The starting design was a helical minibinder of 91 residues, modelled with its first two helices against a mostly helical site on a bacterial TrpR-like protein, YerC/YecD.

Target sequence: MDFLFKAILSLKSIDECYDFFDDLCTVSEIKALSQRLHVARMLRAHHVYSDIVRETGASTATISRVNRCLNYGSDGYGKILERLEKNNE

Starting binder: MSSSSSSSEFINQLIAVLLPEGHRIAKIFARENNLDADELEELEDLFDEMFGEFVLDIEGGGEEETEEELIRKFVDFLRRFFDKVRERFSQ

Modelled complex:
């Protein structure tokens, strides 16, 4: 739904993100989103599945789904993670 | 590149090929058996789960397994996957 994404794009600070997502989501939903992003980051850094399970607690189903998205999907993880890493300096 | 083991790189290359191919096969199965979108999603979720466990297994069996042995493990994995699919969709 475009309205949701327009709302997300209007956020202007990390503090606003915390406020908005705390209202919008349950704790478990936020943790799941954060976990998938952490998994994607570790997969891009070529960590093996056993390390990813240990570090993130993600299920193997989650890791495989994220891996599929990284290798064949819309490249949303790759684009955003690359952007964040390059803007670091 | 942090290569403490070149078998990790080989396993990663295997995953990059086999994971999308498994989902392609799942889509063909769903199409040939008239599965709806929810059933296809369930089938793909089952594949992701079992494939991830297969990857953990080959990571743990580690290191000097031949390509032939890994291919055999993958074939055995596929057999187990489709046995579960038959159980789920035979009702």
């Amino acid at each position: 739904m475009d309205f949701l994404f327009k709302a997300i794009l209007s956020l202007k600070s990390i503090d606003e993100c915390y406020d908005f997502f705390d209202d919008l989501c349950t704790v478990s939903e936020i943790k799941a989103l954060s976990q998938r992003l952490h998994v994607a980051r570790m997969l891009r850094a070529h960590h093996v599945y056993s390390d990813i399970v240990r570090e993130t607690g993600a299920s193997t189903a989650t890791i495989s789904r994220v891996n599929r998205c990284l290798n064949y999907g819309s490249d949303g993880y790759g684009k955003i993670l690359e952007r964040l890493e390059k803007n670091n300096e | 590149m942090s290569s403490s083991s070149s078998s990790s790189e080989f396993i990663n290359q295997l995953i990059a090929v086999l994971l999308p191919e498994g989902h392609r096969i799942a889509k063909i199965f769903a199409r040939e058996n008239n599965l709806d979108a929810d059933e296809l999603e369930e089938l793909e979720d089952l594949f992701d789960e079992m494939f991830g466990e297969f990857v953990l297994d080959i990571e743990g069996g580690g290191e000097e397994e031949t390509e032939e042995e890994l291919i055999r493990k993958f074939v055995d994995f596929l057999r187990r996957f489709f046995d579960k699919v038959r159980e789920r969709f035979s009702q």

On binder helix 1, I15 rested against target Y49, L19 lay on N67 and R68, and H23 hydrogen-bonded to R68. On helix 2, D45 and D48 formed salt bridges with target R65 and R68 respectively, E49 touched A61, and the G52 backbone hydrogen-bonded to S64. Farther along, binder V55, L56 and E59 gathered around target Y49.

All structures and binding changes described here came from computational prediction, with nothing measured experimentally. Each candidate was made from, and compared with, the best design so far, called the reference. Mutations always refer to the binder.

## Candidate 1: I15V+E59W

I15 touched target Y49, while E59 lay against target V48 and Y49 and hydrogen-bonded to S50 and to the backbone of Y49 and S50. Changing both brought a large predicted loss, and the starting design remained the reference. No reliable pose emerged. Valine has less reach than isoleucine, and tryptophan cannot accept hydrogen bonds as a carboxylate does, so either mutation could have contributed.

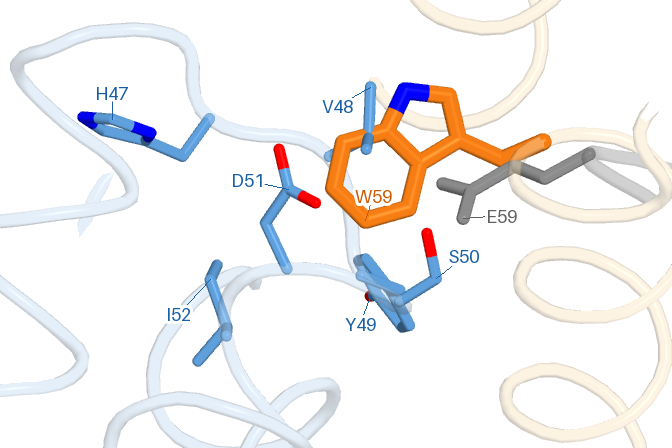
E59W laid onto the earlier design's pose near target V48, Y49 and S50, with the old side chain gray, the new one orange and target residues blue. The close-ups each come from a single predicted structure, whose polar contacts are dashed; the text follows the consensus of the predictions, so the two can differ.

## Candidate 2: H23V

H23, on helix 1, both touched and hydrogen-bonded to target R68. Valine gave a predicted gain and was carried forward. It gave up the hydrogen bond but nestled against target R68 and Y72. Elsewhere, binder N12 gained a hydrogen bond to the backbone of target H46, and binder E49 left target A61. A compact nonpolar group may suit the tyrosine ring and the arginine's hydrocarbon stem better than histidine does.

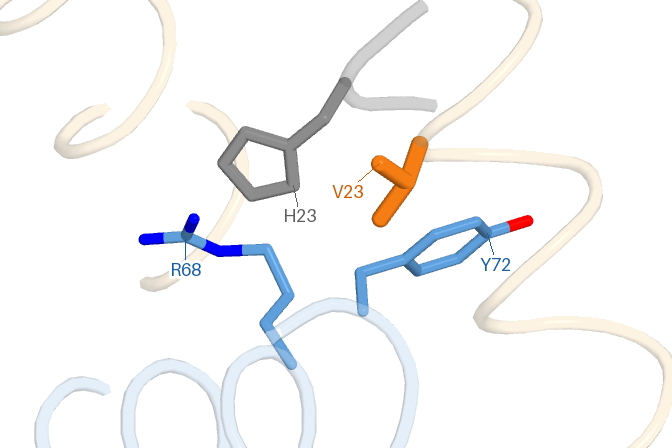
H23V beside target R68 and Y72.

## Candidate 3: D48E

D48, on helix 2, contacted target A61, S64 and R65, with a backbone hydrogen bond to S64 and a salt bridge to R68. Lengthening it by one carbon led to a predicted loss, so aspartate stayed. E48 formed salt bridges with both arginines, but no longer touched A61, and binder V23 lost contact with target Y72. The longer side chain may have disturbed the surrounding fit by more than an extra salt bridge could repay.

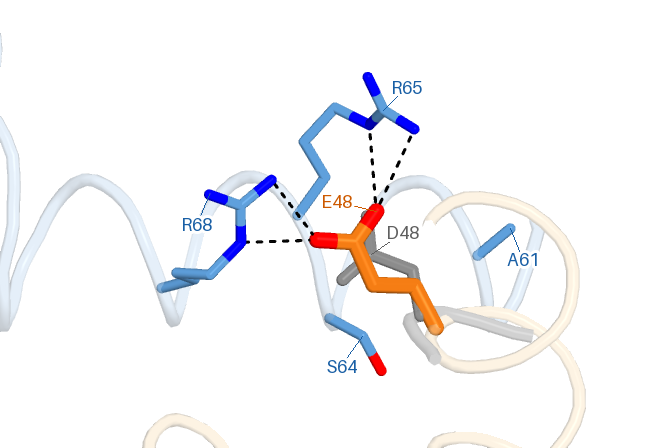
D48E among target A61, S64, R65 and R68.

## Candidate 4: L19F+D48A

L19 lay on target N67 and R68, and D48 paired with that same arginine from the neighbouring helix. The predicted loss was large, and neither mutation was kept. The complex could not be modelled with confidence. Alanine removed a negative charge and phenylalanine added rigid bulk, but their effects could not be separated.

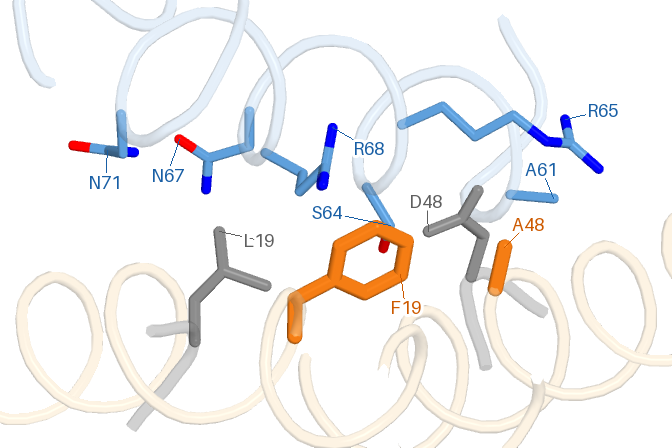
L19F+D48A with target S64, R65, N67, R68 and their neighbours.

## Candidate 5: P20W+E59M

P20, on helix 1, touched target Y72, while E59 held its hydrogen bonds to target Y49 and S50. This pair was set aside after a predicted loss. W20 still met Y72, now joined by binder L19, but M59 retained only the contact with target V48, and binder N12 lost its hydrogen bond. Removing the glutamate's polar interactions was a plausible cost, although the tryptophan may also have mattered.

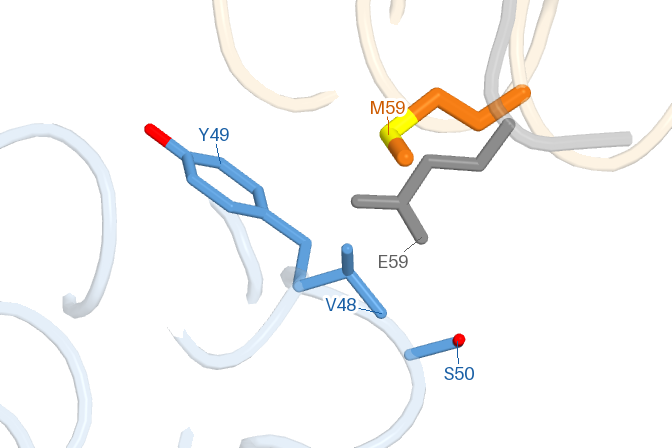
E59M beside target V48, Y49 and S50.

## Candidate 6: E59R

Here E59 alone was changed, reversing the charge that faced target V48, Y49 and S50. A large predicted loss followed, leaving the reference unchanged. There was no dependable pose to inspect. Backbone NH groups need hydrogen-bond acceptors, and arginine's side chain is a donor, so it probably could not take over the glutamate's role.

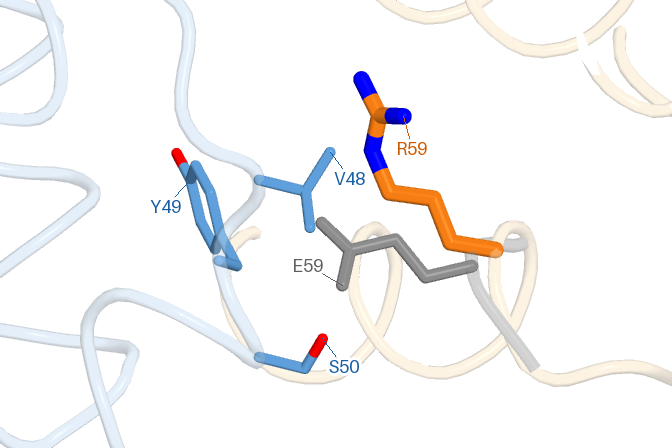
E59R with target V48, Y49 and S50.

## Candidate 7: P20K+E44F

P20 rested on target Y72, and E44, on helix 2, lay against target R68 and formed a salt bridge with it. Together the mutations produced a predicted gain, and both entered the reference. K20 kept the Y72 contact, F44 lay against R68, and binder L19 extended its contacts to Y72. Replacing proline may have relaxed helix 1, and an aromatic ring can interact favorably with arginine. Neither mutation was tested alone, so the gain belonged to the pair.

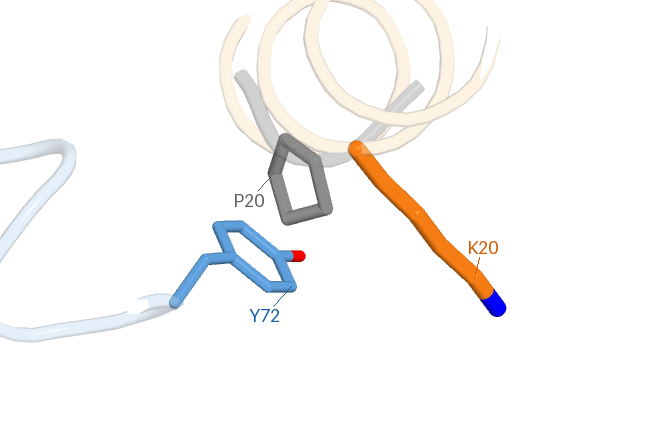
P20K next to target Y72.

## Candidate 8: F44E+E59W

In the new reference, F44 contacted target R68, while E59 touched target V48 and hydrogen-bonded to the Y49 backbone. The candidate suffered a large predicted loss and was dropped. E44 recovered its salt bridge, whereas W59 touched V48 without the hydrogen bond. This matched the earlier losses when E59 was replaced, though giving up F44 could have added to the cost.

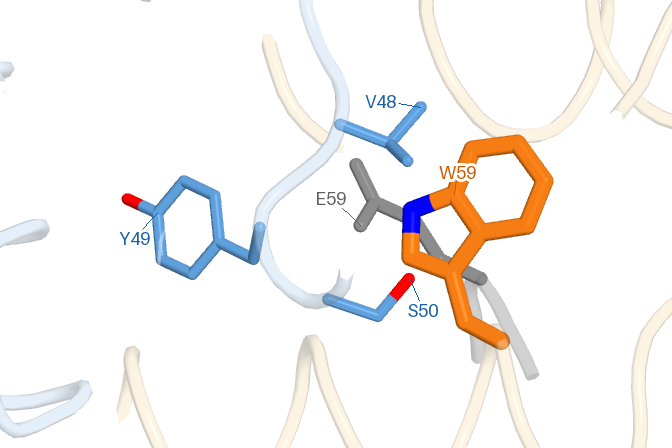
E59W near target V48, Y49 and S50.

## Candidate 9: N12Q+E53A

By now N12, on helix 1, had no lasting target contact, and E53, on helix 2, only grazed target T60. The result was a predicted gain, making this candidate the reference. Q12 brushed target V48, and A53 remained in marginal contact with T60. Such faint contacts did not explain the improvement. Both new residues generally favor helices more than those they replaced, which offers one possible reason.

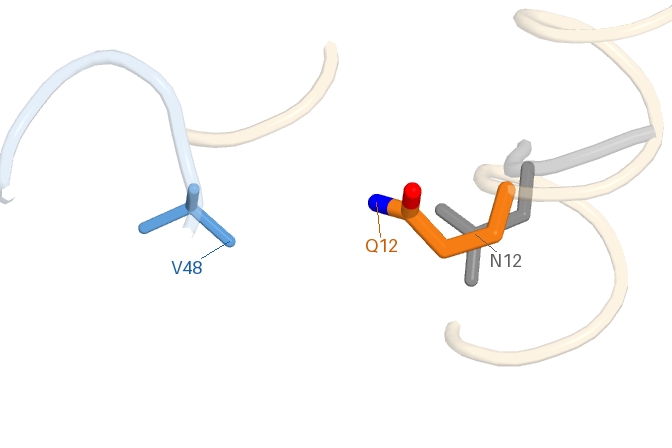
N12Q near target V48.

## Candidate 10: I11V+L70K

Neither I11 on helix 1 nor L70 on helix 3 consistently touched the target. Predicted binding was essentially unchanged, and the mutations were not retained. The new side chains also stayed off the interface. Binder F47 picked up a contact with target R68 while binder L56 lost one with target Y49, with no evident net effect.

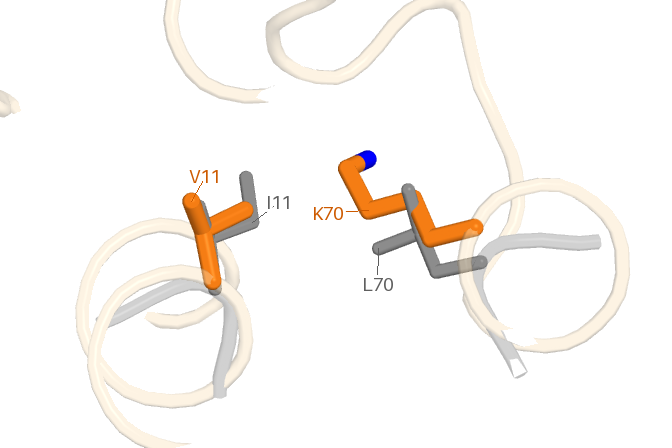
I11V+L70K, with no target residue close enough to draw.

## Candidate 11: F51K

F51, on helix 2, made only glancing contact with target Y49, S64 and N67. Lysine caused a large predicted loss and was rejected. K51 skimmed the same residues, but binder L19 lost its contacts with target N67, R68 and N71. New interactions from binder K20 and E59 did not compensate. The phenylalanine probably supported the packing around L19, suggesting that a residue can matter greatly while hardly meeting the target itself.

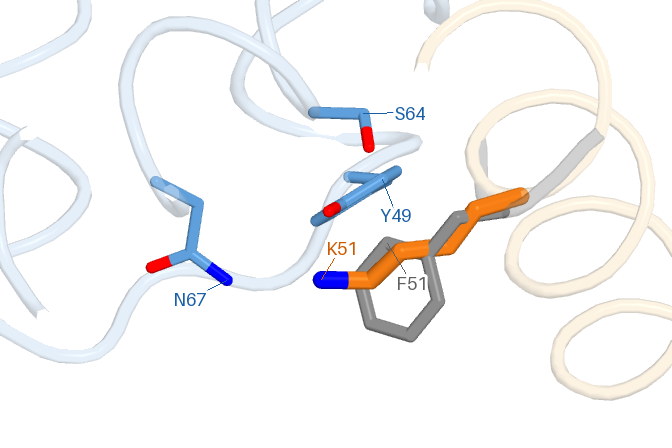
F51K facing target Y49, S64 and N67.

## Candidate 12: I11V+L19M

I11 lay outside the interface, whereas L19 spanned target N67, R68, N71 and Y72. The prediction hardly moved, so the reference stood. V11 made no regular contact, and M19 reached the same residues as leucine had. Methionine, flexible and similarly nonpolar, appeared to be an adequate substitute on this patch.

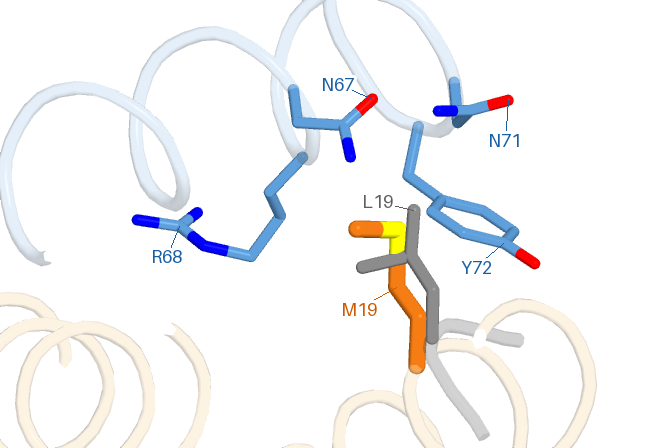
L19M against target N67, R68, N71 and Y72.

## Candidate 13: V17I

V17 sat on helix 1 without a consistent partner on the target. Isoleucine yielded neither a clear predicted gain nor a loss, and valine was retained. I17 also failed to reach the target, so its extra carbon presumably had little to contribute.

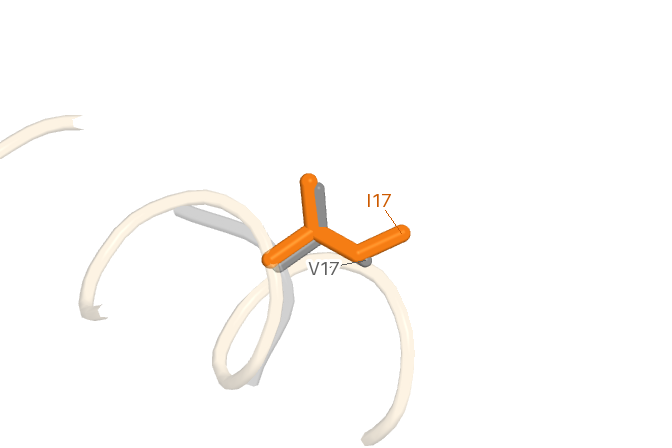
V17I, with no target residue within drawing range.

## Candidate 14: F44S+F51L

Of these helix 2 phenylalanines, F44 leaned on target R68 and F51 lightly touched target Y49, S64 and N67. Replacing both meant a large predicted loss, and the reference kept its rings. S44 scarcely reached R68. L51 settled against S64, but binder L19 lost target N71. Less cover for the arginine, weaker support for L19, or both could have been responsible.

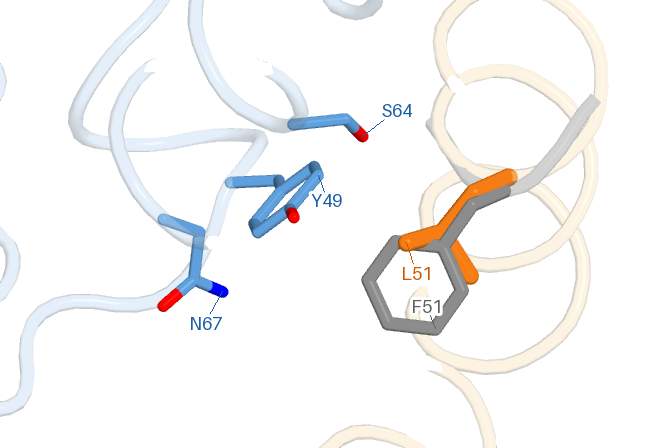
F51L near target Y49, S64 and N67.

## Candidate 15: D48H

D48 sat against target S64 and R65 and formed its salt bridge with R68. With histidine came a large predicted loss, and the mutation was discarded. H48 touched all three residues and hydrogen-bonded to S64, but the salt bridge disappeared. So did the bond from the binder's G52 backbone to S64 and the contact between binder L19 and target N71. Together with D48E, this suggested that the position needed both negative charge and a short side chain.

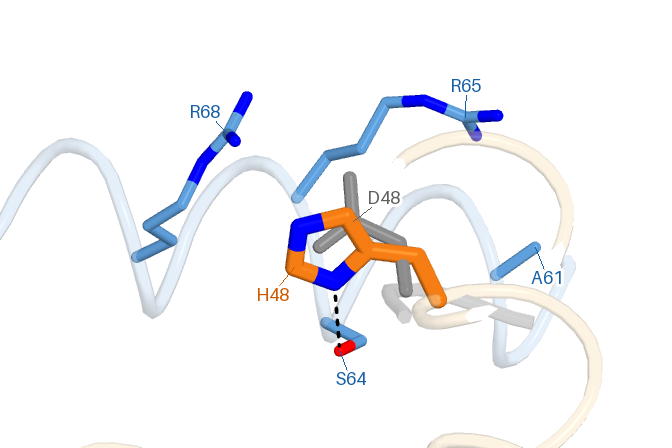
D48H among target A61, S64, R65 and R68.

## Candidate 16: S4R

S4, near the start of helix 1, had no persistent target contact. Arginine left predicted binding about level and was not adopted. Despite its length, R4 found no stable partner, probably because the position lay too far from the site.

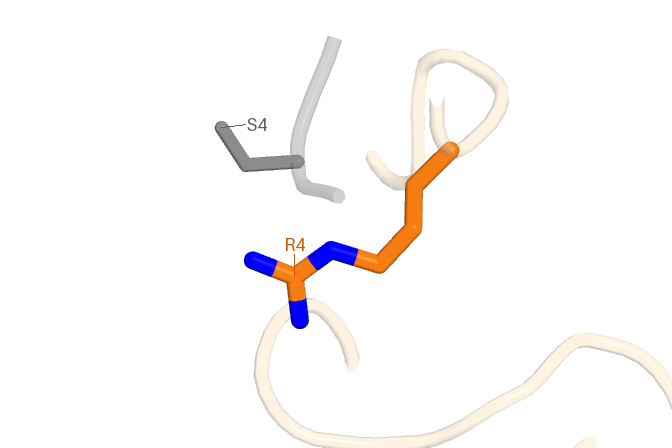
S4R, with the old binder laid onto the new pose and no target residue near enough to draw.

## Candidate 17: S8L+D36S

S8 on helix 1 and D36 in a loop both lacked regular contact with the target. No appreciable change was predicted, and the reference was kept. L8 and S36 remained outside the interface, where adding a nonpolar group and removing a charge apparently had little combined effect.

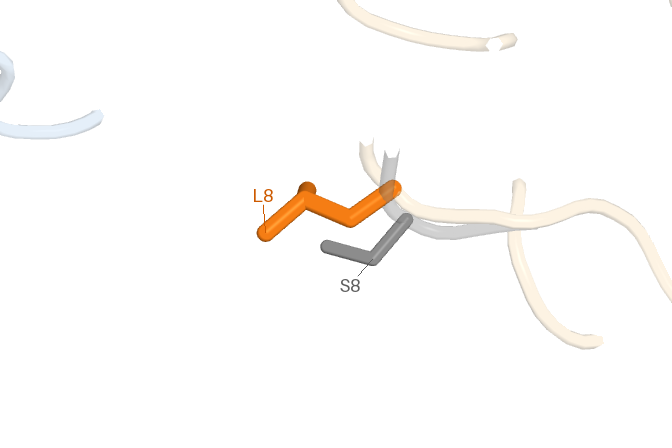
S8L, with no target residue close enough to appear.

## Candidate 18: E68A

Binder E68 belonged to helix 3 and did not engage the target. Trimming it to alanine was roughly neutral in the prediction, so the mutation was not carried forward. A68 likewise made no lasting contact, suggesting that this charge mattered little to the interface.

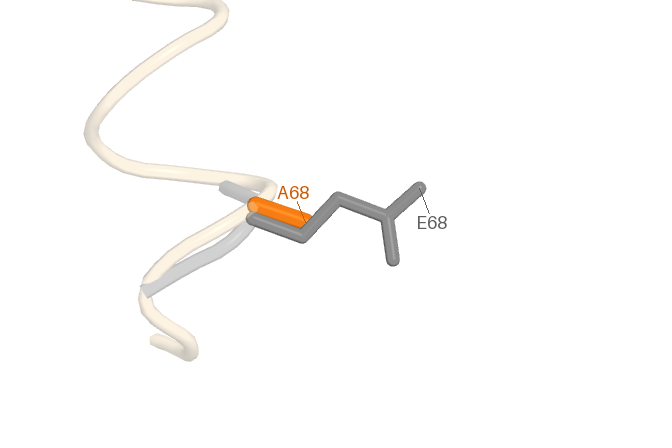
Binder mutation E68A, with no target residue in drawing range.

## Candidate 19: F44W+F51V

F44 lay on target R68, and F51 brushed target Y49, S64 and N67. Enlarging the first while shrinking the second gave a predicted loss, and the reference held. W44 stayed on R68, joined by binder F47, and V51 contacted S64. However, binder L19 lost target N67, R68 and N71. Every replacement of F51 had thus coincided with lost L19 contacts, consistent with a supporting role for its ring, though W44 may have shared the blame here.

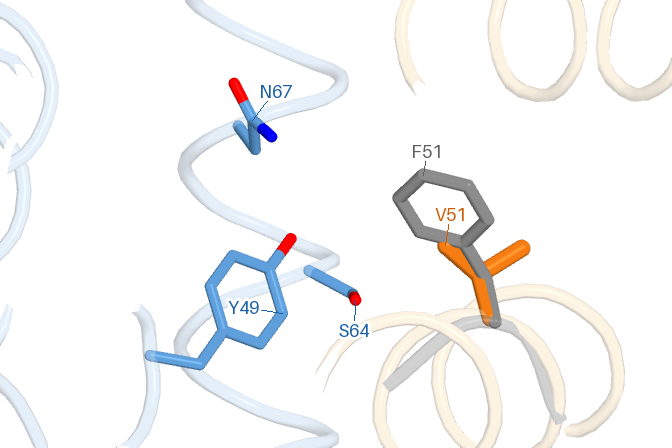
F51V beside target Y49, S64 and N67.

## What the predictions favored

The best design was candidate 9, which carried N12Q+P20K+H23V+E44F+E53A and showed a large predicted gain over the start.

Final binder: MSSSSSSSEFIQQLIAVLLKEGVRIAKIFARENNLDADELEELFDLFDEMFGAFVLDIEGGGEEETEEELIRKFVDFLRRFFDKVRERFSQ

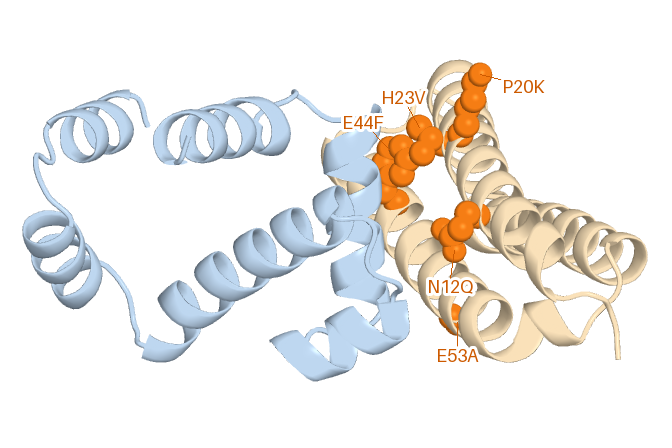
The whole final complex, with the target pale blue, the binder pale orange and side chains that differ from the start shown as orange spheres.

In the confidently modelled final interface, much of the contact centred on target R68 and Y72. The predictions favored surrounding these with nonpolar side chains: leucine or methionine at binder position 19, which also reached target N67 and N71, and a compact valine at 23. Binder K20 on Y72 and F44 on R68 were favored as a pair. Binder position 48 was best served by aspartate, a short acid that paired with R68 beside target S64 and R65.

Along the rest of helix 2, the G52 backbone bonded to target S64, V55 and L56 covered target Y49, and E59 supplied a hydrogen-bond acceptor for the Y49 backbone. Positions 52, 55 and 56 were never varied, so their preferences remained open. The predictions also favored keeping phenylalanine at 51, apparently as support for L19, and the Q12 and A53 pair at the margins.

The changes to avoid, by these predictions, were lengthening or neutralizing D48, exchanging E59 for a nonpolar or positive residue, and removing the F51 ring. Mutations at positions that stayed clear of the target made little predicted difference.